The nanobody in these trials covers a patch of strands and adjoining loops on a group-specific protein from the Bacillus cereus group, a surface that mixes polar, charged and hydrophobic side chains. No binding measurements enter this account: every structure and every effect is a prediction.

Target sequence: MYQLEYRLRDETPIYHFKQMEIGQIFAHRTTNHHILDGKTYTSISVAVEDDLFVIYVDPSYTSLPNEIYTYKTPHVELHLESPFSSILIDTIDCVNFTNLQMYMGTDYFNWKEKTYTVKDSVVDVGRGVYMLIIDETM

Starting nanobody: EVQLVESGGGLVQPGGSLRLSCTASGMLFGVIRMGWYRQAPGNQRELAATILASGTTDYADSVKGRFTISRDKNTVYLQMNSLKPEDTAVYYCHLVRRRGRSDTKDYWGQGTQVTVSS

Predicted structure:
Amino acid sequence: MYQLEYRLRDETPIYHFKQMEIGQIFAHRTTNHHILDGKTYTSISVAVEDDLFVIYVDPSYTSLPNEIYTYKTPHVELHLESPFSSILIDTIDCVNFTNLQMYMGTDYFNWKEKTYTVKDSVVDVGRGVYMLIIDETM
Amino acid sequence: EVQLVESGGGLVQPGGSLRLSCTASGMLFGVIRMGWYRQAPGNQRELAATILASGTTDYADSVKGRFTISRDKNTVYLQMNSLKPEDTAVYYCHLVRRRGRSDTKDYWGQGTQVTVSS
Repeated sequence: MYQLEYRLRDETPIYHFKQMEIGQIFAHRTTNHHILDGKTYTSISVAVEDDLFVIYVDPSYTSLPNEIYTYKTPHVELHLESPFSSILIDTIDCVNFTNLQMYMGTDYFNWKEKTYTVKDSVVDVGRGVYMLIIDETM
Repeated sequence: EVQLVESGGGLVQPGGSLRLSCTASGMLFGVIRMGWYRQAPGNQRELAATILASGTTDYADSVKGRFTISRDKNTVYLQMNSLKPEDTAVYYCHLVRRRGRSDTKDYWGQGTQVTVSS
């Protein structure tokens, strides 16, 4: 188990997680946008300080989903981007965070015989979910 | 794709007021800055007001004290008071989002005309 800390540019710590699996830490460190306690942030950089993993963030605005469902196991939500909306089309129930991190940080992936391009990513800590914003590959 | 729709422009007498609105369509991800630029005929587009996701605001000297920018979710407002003929321009909504550590993307509205004339 490892520790993960979110910081603003000026080094102000805003969130600290005392026990995370390494796969979950990597999933967070490869995710672009972070919803922490109803507030939204966007990654600037990542660092390691001895046994502490750090994510530097700026405040940002990300539209919060209306859904309040909380997952018990590692899940990825697939959100298809269209010109005027984003539609949840599927979820991936991962075996563990090592498996989940395979989806985070990738540019392309195959799912149910279709290939998708990853346009963006969001972690919603309150729902325990990792979201991929995807588009159909041309 | 984010689309910006402005409203609230029009014709107003000197000393009057207008309130511009700009709404971003769709789900937004990683918006770090919204703002208003303006362009008078024959001039370059110039920044009038900006608001960061933190709520911090900044203004061009020419509008400071007269214009107020604010944001509510996907909508940014520009309250324009004590309008002068020099404020006549097309006003463009501007949105900047971050899509990665070093990748940003700018979005622009189609513009709304503000004319200050007697």

Numbering runs sequentially along each chain, without an antibody scheme. Each trial edits the template, meaning the best design so far. At the start, the binder's CDR1 lies along target residues Tyr61 to Ser63, CDR2 sits by target Ser60, and CDR3 reaches target Thr42, Ile44 and Asp120.

## Trial 1: CDR1 and CDR3

Phe29Tyr/Gly30Asn/Gly100Arg/Arg101Lys is predicted to impair binding severely. In the template, CDR1's Phe29 rests against target His33, Thr62, Val122 and Ile133, and Gly30 hydrogen-bonds through its backbone to target Tyr61 and Thr62. In CDR3, Gly100 is marginal and Arg101 lies on target Ile44 and Val46. The variant has no reliable placement, so blame cannot be assigned.

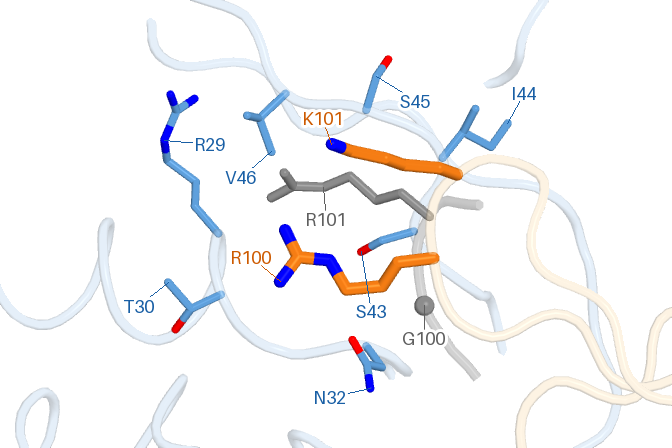
Arg101Lys and Gly100Arg, laid onto the template's pose near target Asn32, Ile44 and Val46, with old side chains gray, new ones orange and target residues blue. Only one of the repeated predictions is pictured each time, with dashes for its possible hydrogen bonds; the text counts only contacts that most of the models share.

## Trial 2: position 28

Leu28Ser is predicted to diminish binding sharply. This CDR1 leucine leans on target Tyr61 while its backbone bonds to target Ser63; with serine, the binder finds no dependable pose. Serine could make the same backbone bonds, so the leucine's hydrophobic fit against the ring is probably what is missed.

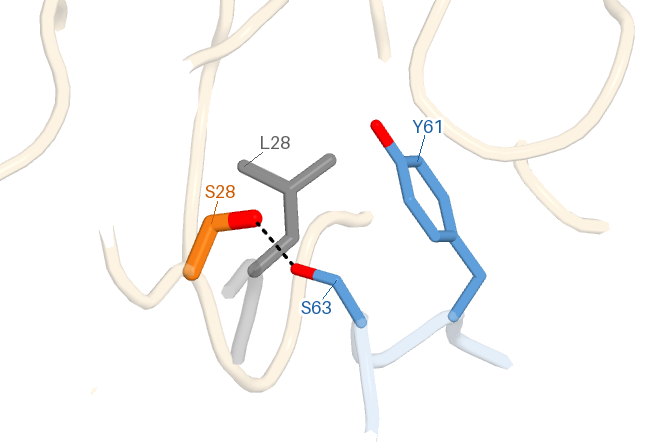
Leu28Ser beside target Tyr61 and Ser63.

## Trial 3: position 33

Arg33Glu is predicted to improve binding, and the variant becomes the template. Neither side chain at this CDR1 position touches the target consistently, and framework Asn74 loses its hydrogen bond to target Tyr61. The contacts do not explain the gain, though the charge reversal may act indirectly.

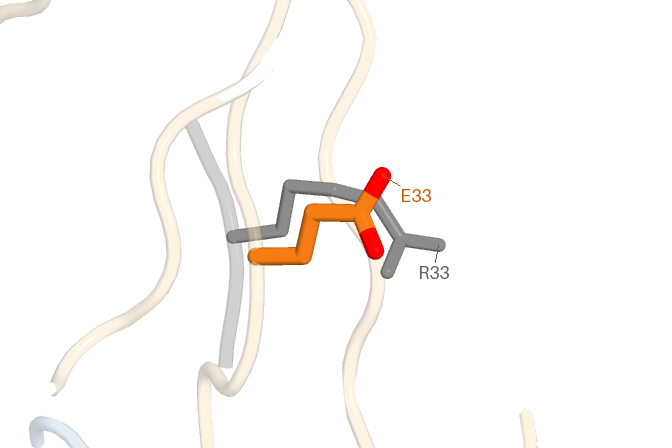
Arg33Glu, with no target residue near enough to draw.

## Trial 4: positions 29 and 32

Phe29Ile/Ile32Thr, both in CDR1, is predicted to boost binding and is carried forward. Ile29 keeps the phenylalanine's contacts in this template, with target Thr62, Leu64 and Ile133, and adds target His33. Position 32 only skims target Pro59 and Ser60 either way. A compact, branched side chain may suit the largely hydrophobic site at 29, but the edits are not separated.

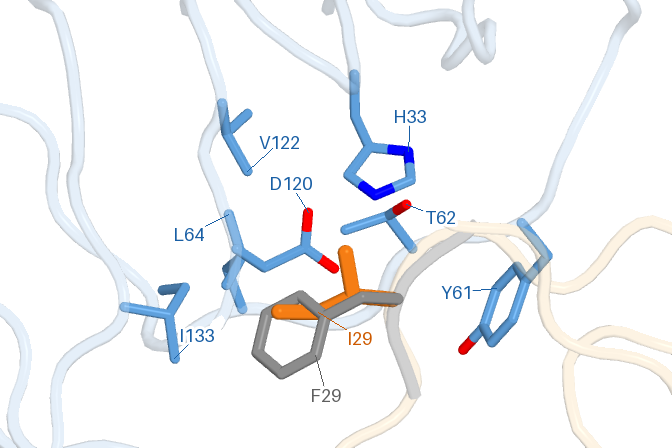
Phe29Ile among target His33, Thr62, Leu64 and Ile133.

## Trial 5: CDR1 and CDR3

Gly26Ile/Leu28Phe/Gly100Ala/Arg101Pro is predicted to diminish binding greatly. In CDR1, Phe28 retains the backbone bond to target Ser63 but gives up the packing on target Tyr61, and position 26 remains peripheral. In CDR3, Ala100 has no lasting contact, and Pro101 holds target Ile44 but not Ser45. Any of these changes could contribute.

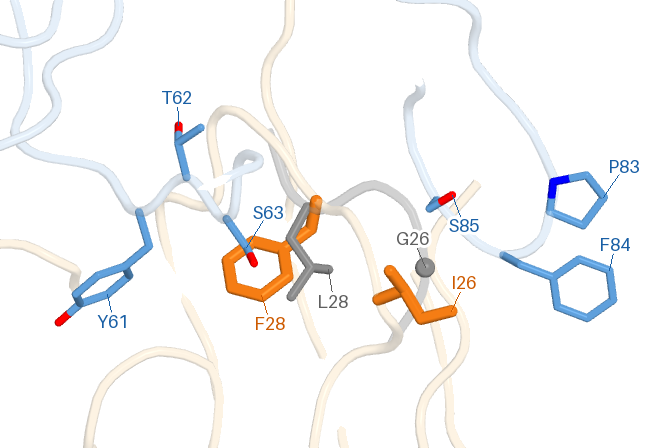
Leu28Phe and Gly26Ile near target Tyr61, Ser63 and Phe84.

## Trial 6: position 32 and CDR3

Thr32Ile/Val96Thr/Asp103Asn/Lys105Glu is predicted to improve binding, giving a new template. The restored Ile32 grazes target Thr42, Pro59 and Ser60, and the edited CDR3 positions make no persistent target contact before or after. Binder Arg97 even loses its salt bridge to target Asp120, so the contacts leave this gain unexplained.

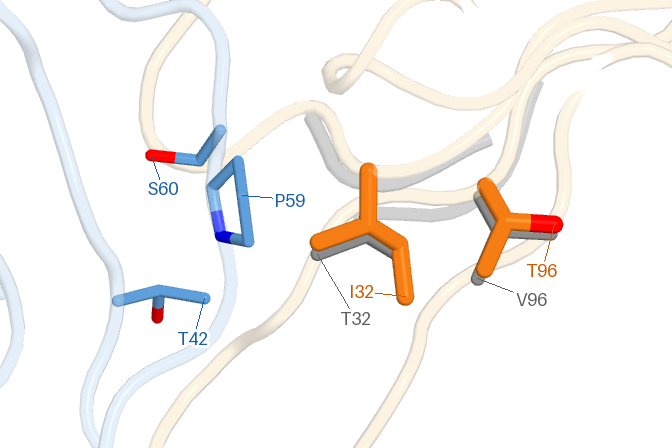
Thr32Ile and Val96Thr, with target Thr42, Pro59 and Ser60.

## Trial 7: positions 54 and 99

Ser54Ile/Arg99Asp is predicted to impair binding, and the template stands. CDR2's position 54 sits on target Pro59 with either side chain. In CDR3, Arg99 brushes target Lys119, whereas Asp99 brushes target Asp120, where like charges may repel. Despite added contacts with target Tyr61 and Ser63, binder Met27 leaves target Glu81 and Ser85, and binder Ile29 leaves target Leu64.

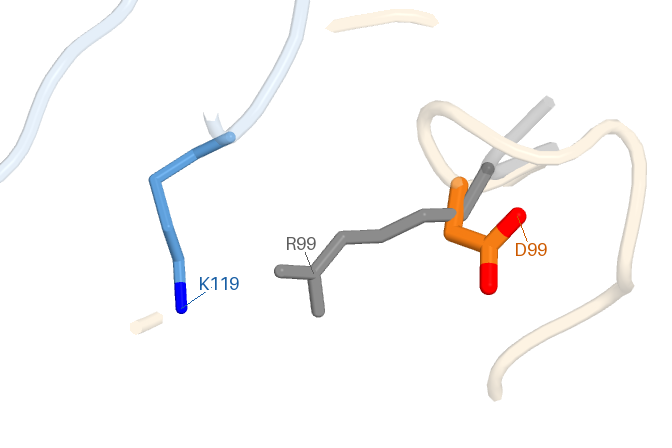
Arg99Asp next to target Lys119.

## Trial 8: position 29 and CDR3

For Ile29Phe/Arg99Ile/Asn103Ser/Thr104Ser, binding is predicted to diminish steeply. Phe29 exchanges target Leu64 for Val122, Ile99 only grazes target Asn32, and positions 103 and 104 stay out of steady contact. The binder's Arg97 regains its salt bridge to target Asp120 without rescuing the design. The result fits a preference for isoleucine at 29 but does not isolate it.

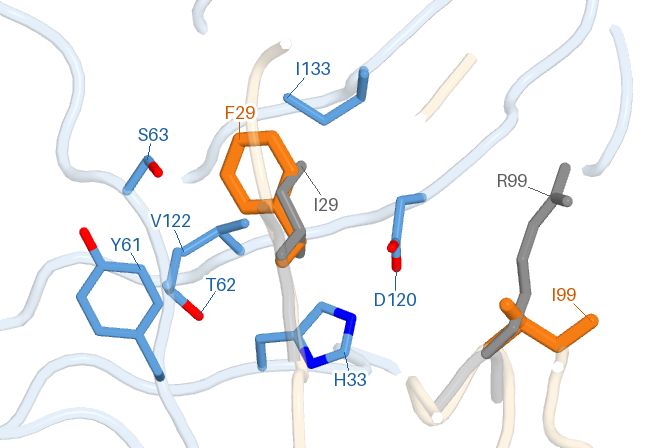
Ile29Phe and Arg99Ile, with target His33, Thr62, Val122 and Ile133.

## Trial 9: position 99

Arg99Tyr is predicted to boost binding and joins the template. Where the CDR3 arginine hardly met target Lys119, tyrosine packs against target Glu81, Lys119 and Asp120 and hydrogen-bonds to Glu81. A neutral ring with a hydroxyl plausibly suits this mixed-charge patch, offering a broad face and a donor while repelling neither charge. Binder Gly100 gains a backbone bond to target Asp120 and binder Glu1 settles on target Phe84, although binder Arg101 leaves target Ile44.

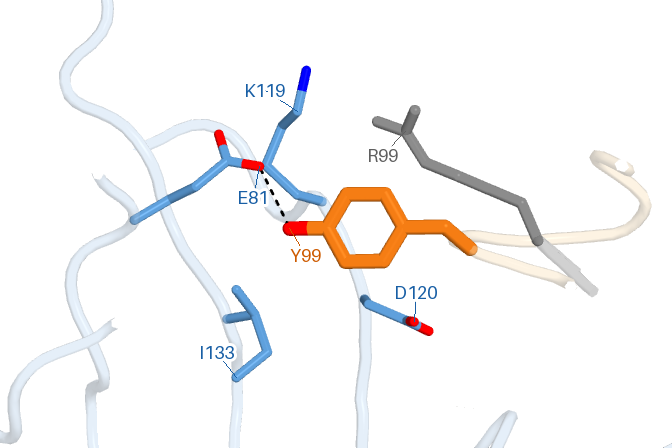
Arg99Tyr beside target Glu81, Lys119 and Asp120.

## Trial 10: positions 28 and 101

Leu28Phe/Arg101Val is predicted to impair binding heavily. This time Phe28 does contact target Tyr61, as well as Ser63, and position 101 is marginal before and after. However, binder Tyr99 loses target Glu81, and binder Glu1 loses target Phe84. The larger ring may shift the binder's seating, though the valine could share responsibility.

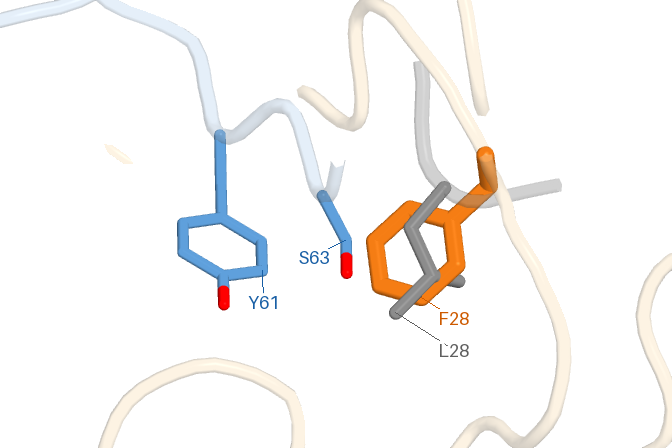
Leu28Phe against target Tyr61 and Ser63.

## Trial 11: position 53

Ala53Arg is predicted to diminish binding drastically. The CDR2 alanine fits against target Pro59 and Ser60, and the arginine variant cannot be placed with confidence. There is probably too little room here for a long side chain.

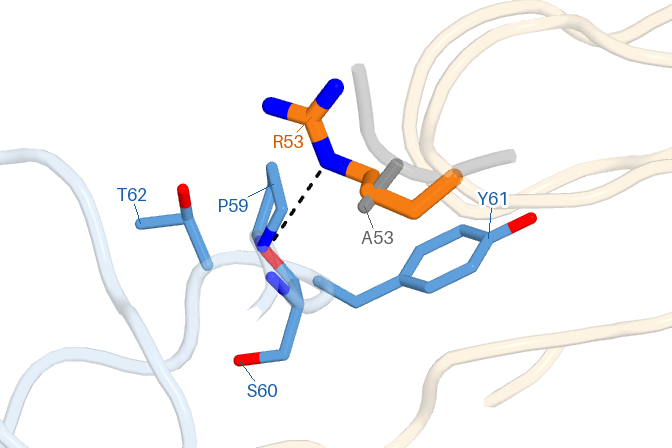
Ala53Arg near target Pro59, Ser60 and Tyr61.

## Trial 12: CDR1 and CDR2

Gly30Leu/Ile32Arg/Ala53Pro/Ser54Asp is predicted to impair binding severely, and no trustworthy pose emerges. In the template, these binder positions all face the target stretch from Asp58 to Thr62: Gly30 through backbone bonds, Ile32 loosely, and Ala53 and Ser54 against Pro59. Crowding is plausible, but no single edit can be blamed.

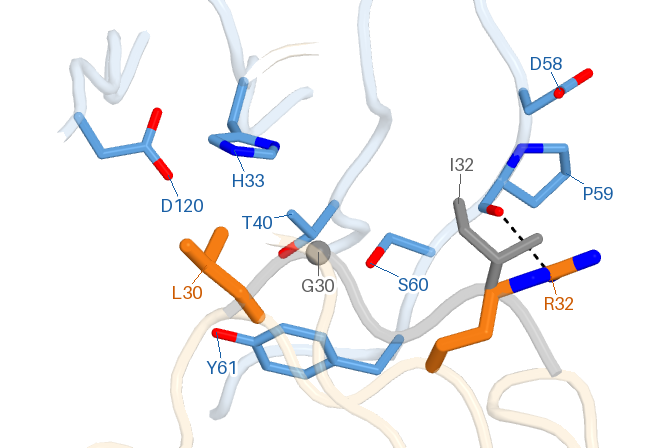
Gly30Leu and Ile32Arg near target His33, Asp58, Ser60 and Tyr61.

## Trial 13: positions 53 and 100

Ala53Ile/Gly100Gln is predicted to diminish binding. Ile53 keeps target Pro59 and Ser60 and also reaches Tyr61, while Gln100 lacks the glycine's backbone bond to target Asp120. Binder Tyr99 loses its hydrogen bond to target Glu81, and binder Glu1 leaves target Pro83 and Phe84. New polar contacts from binder Arg97 and Arg101 evidently do not compensate, and added bulk at either edited site may be the cause.

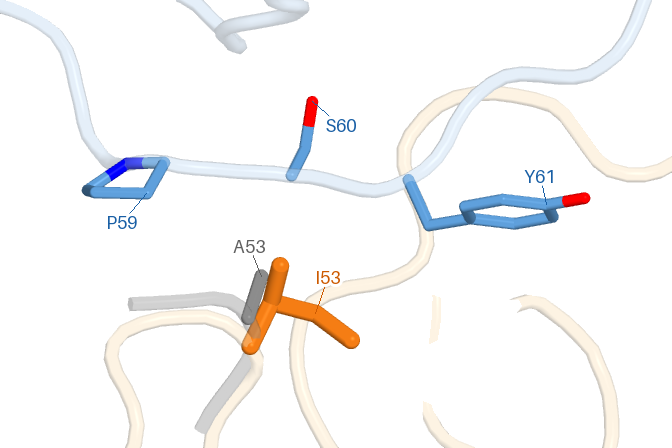
Ala53Ile beside target Pro59, Ser60 and Tyr61.

## Trial 14: position 30

On its own, Gly30Asn is predicted to impair binding drastically. The glycine's backbone bonds to target Tyr61 and Thr62, and with asparagine no credible complex is modelled. CDR1 probably approaches too closely here for a side chain, or needs glycine's backbone freedom. Either would fit trials 1 and 12, which also replace this glycine.

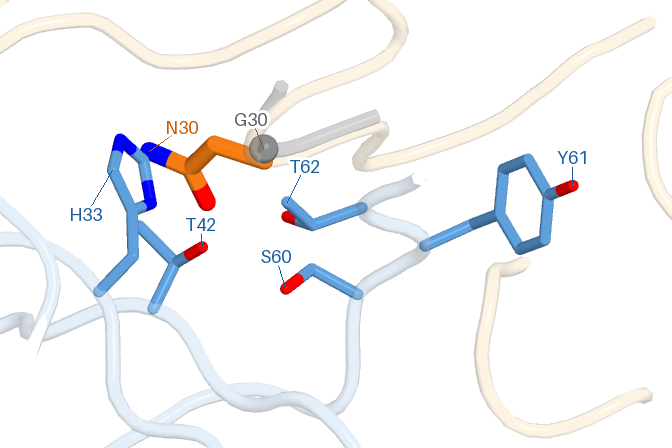
Gly30Asn, laid onto the template's pose by target His33, Tyr61 and Thr62.

## Trial 15: positions 26 and 54

Gly26Phe/Ser54Ile is predicted to diminish binding greatly. Phe26 makes only glancing contact with target Phe84, as glycine does, and Ile54 stays on target Pro59. Contacts form elsewhere with target Tyr61 and Asn32, but binder Glu1 loses target Pro83 and Phe84, and binder Ala53 loses Pro59. The extra bulk seems to displace neighbours without adding packing of its own.

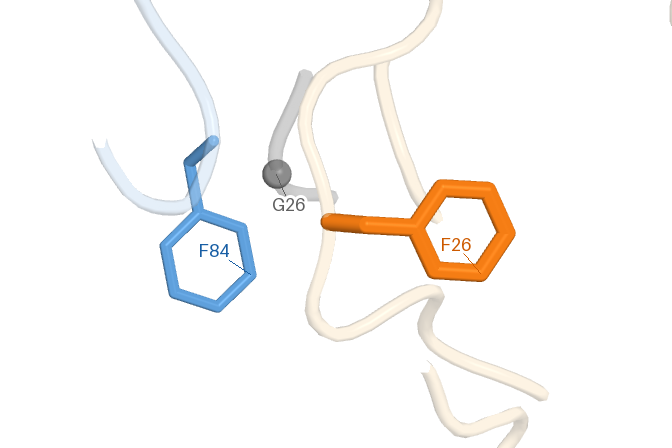
Gly26Phe near target Phe84.

## Trial 16: positions 29 and 31

With Ile29Phe/Val31Thr, a large impairment of binding is predicted. Thr31 preserves the valine's backbone bond and packing with target Tyr61, while Phe29 again trades target Leu64 for Val122. Binder Leu28, Ser54 and Glu1 come away from target Tyr61, Pro59 and Phe84, respectively. As in trial 8, suspicion falls on the phenylalanine, although the more polar threonine may contribute.

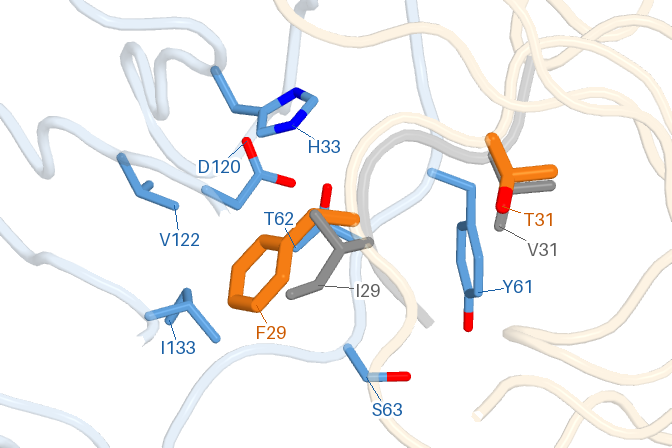
Ile29Phe and Val31Thr, with target His33, Tyr61, Thr62 and Val122.

## Trial 17: CDR1 and position 99

Gly26Ala/Leu28Thr/Gly30Ala/Tyr99Arg is predicted to diminish binding severely, leaving no convincing pose. Gly26 is peripheral, but the other edits remove the leucine on target Tyr61, the glycine bonded to target Tyr61 and Thr62, and the tyrosine on target Glu81. Earlier single edits support each of those residues, so several losses may combine.

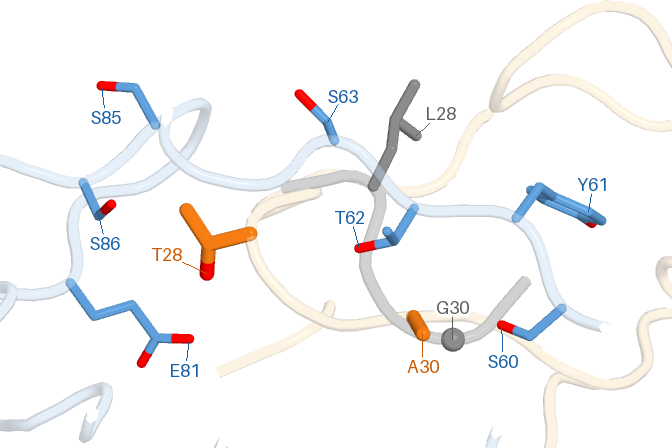
Gly30Ala and Leu28Thr near target Tyr61, Thr62 and Ser63.

## What the predictions favor

The best design comes from trial 9 and is predicted to bind far better than the start, with a confidently modelled interface. It carries Phe29Ile, Arg33Glu, Val96Thr, Arg99Tyr, Asp103Asn and Lys105Glu.

Final nanobody: EVQLVESGGGLVQPGGSLRLSCTASGMLIGVIEMGWYRQAPGNQRELAATILASGTTDYADSVKGRFTISRDKNTVYLQMNSLKPEDTAVYYCHLTRRYGRSNTEDYWGQGTQVTVSS

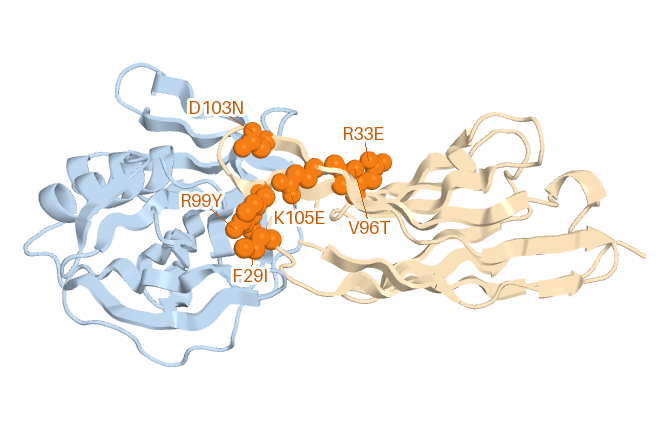
The whole final complex, with the target pale blue, the binder pale orange and side chains that differ from the start as orange spheres.

The predictions favor a CDR1 whose backbone at 28, 30 and 31 hydrogen-bonds to target Tyr61 through Ser63. That fit calls for leucine at 28 against target Tyr61, glycine at 30 and, less certainly, isoleucine at 29 among target His33, Thr62, Leu64 and Ile133. CDR2 appears best with small residues at 53 and 54 over target Pro59.

In CDR3, tyrosine is favored at 99 for the target's Glu81, Lys119 and Asp120 patch, alongside Gly100 bonded to Asp120. The binder's Arg98, on target His33 and Thr42, and Met27 and Glu1, on target Phe84, also contribute contacts but are never varied. Glutamate is preferred to arginine at binder position 33, for reasons the contacts do not show.

The clearest things to avoid in the binder are serine at 28, a side chain at 30 and arginine at 53. Combined edits also caution against phenylalanine at 28 or 29 and bulk at 26 or 54. A salt bridge from binder Arg97 to target Asp120 appears dispensable, and is not worth pursuing at the cost of the CDR1 fit.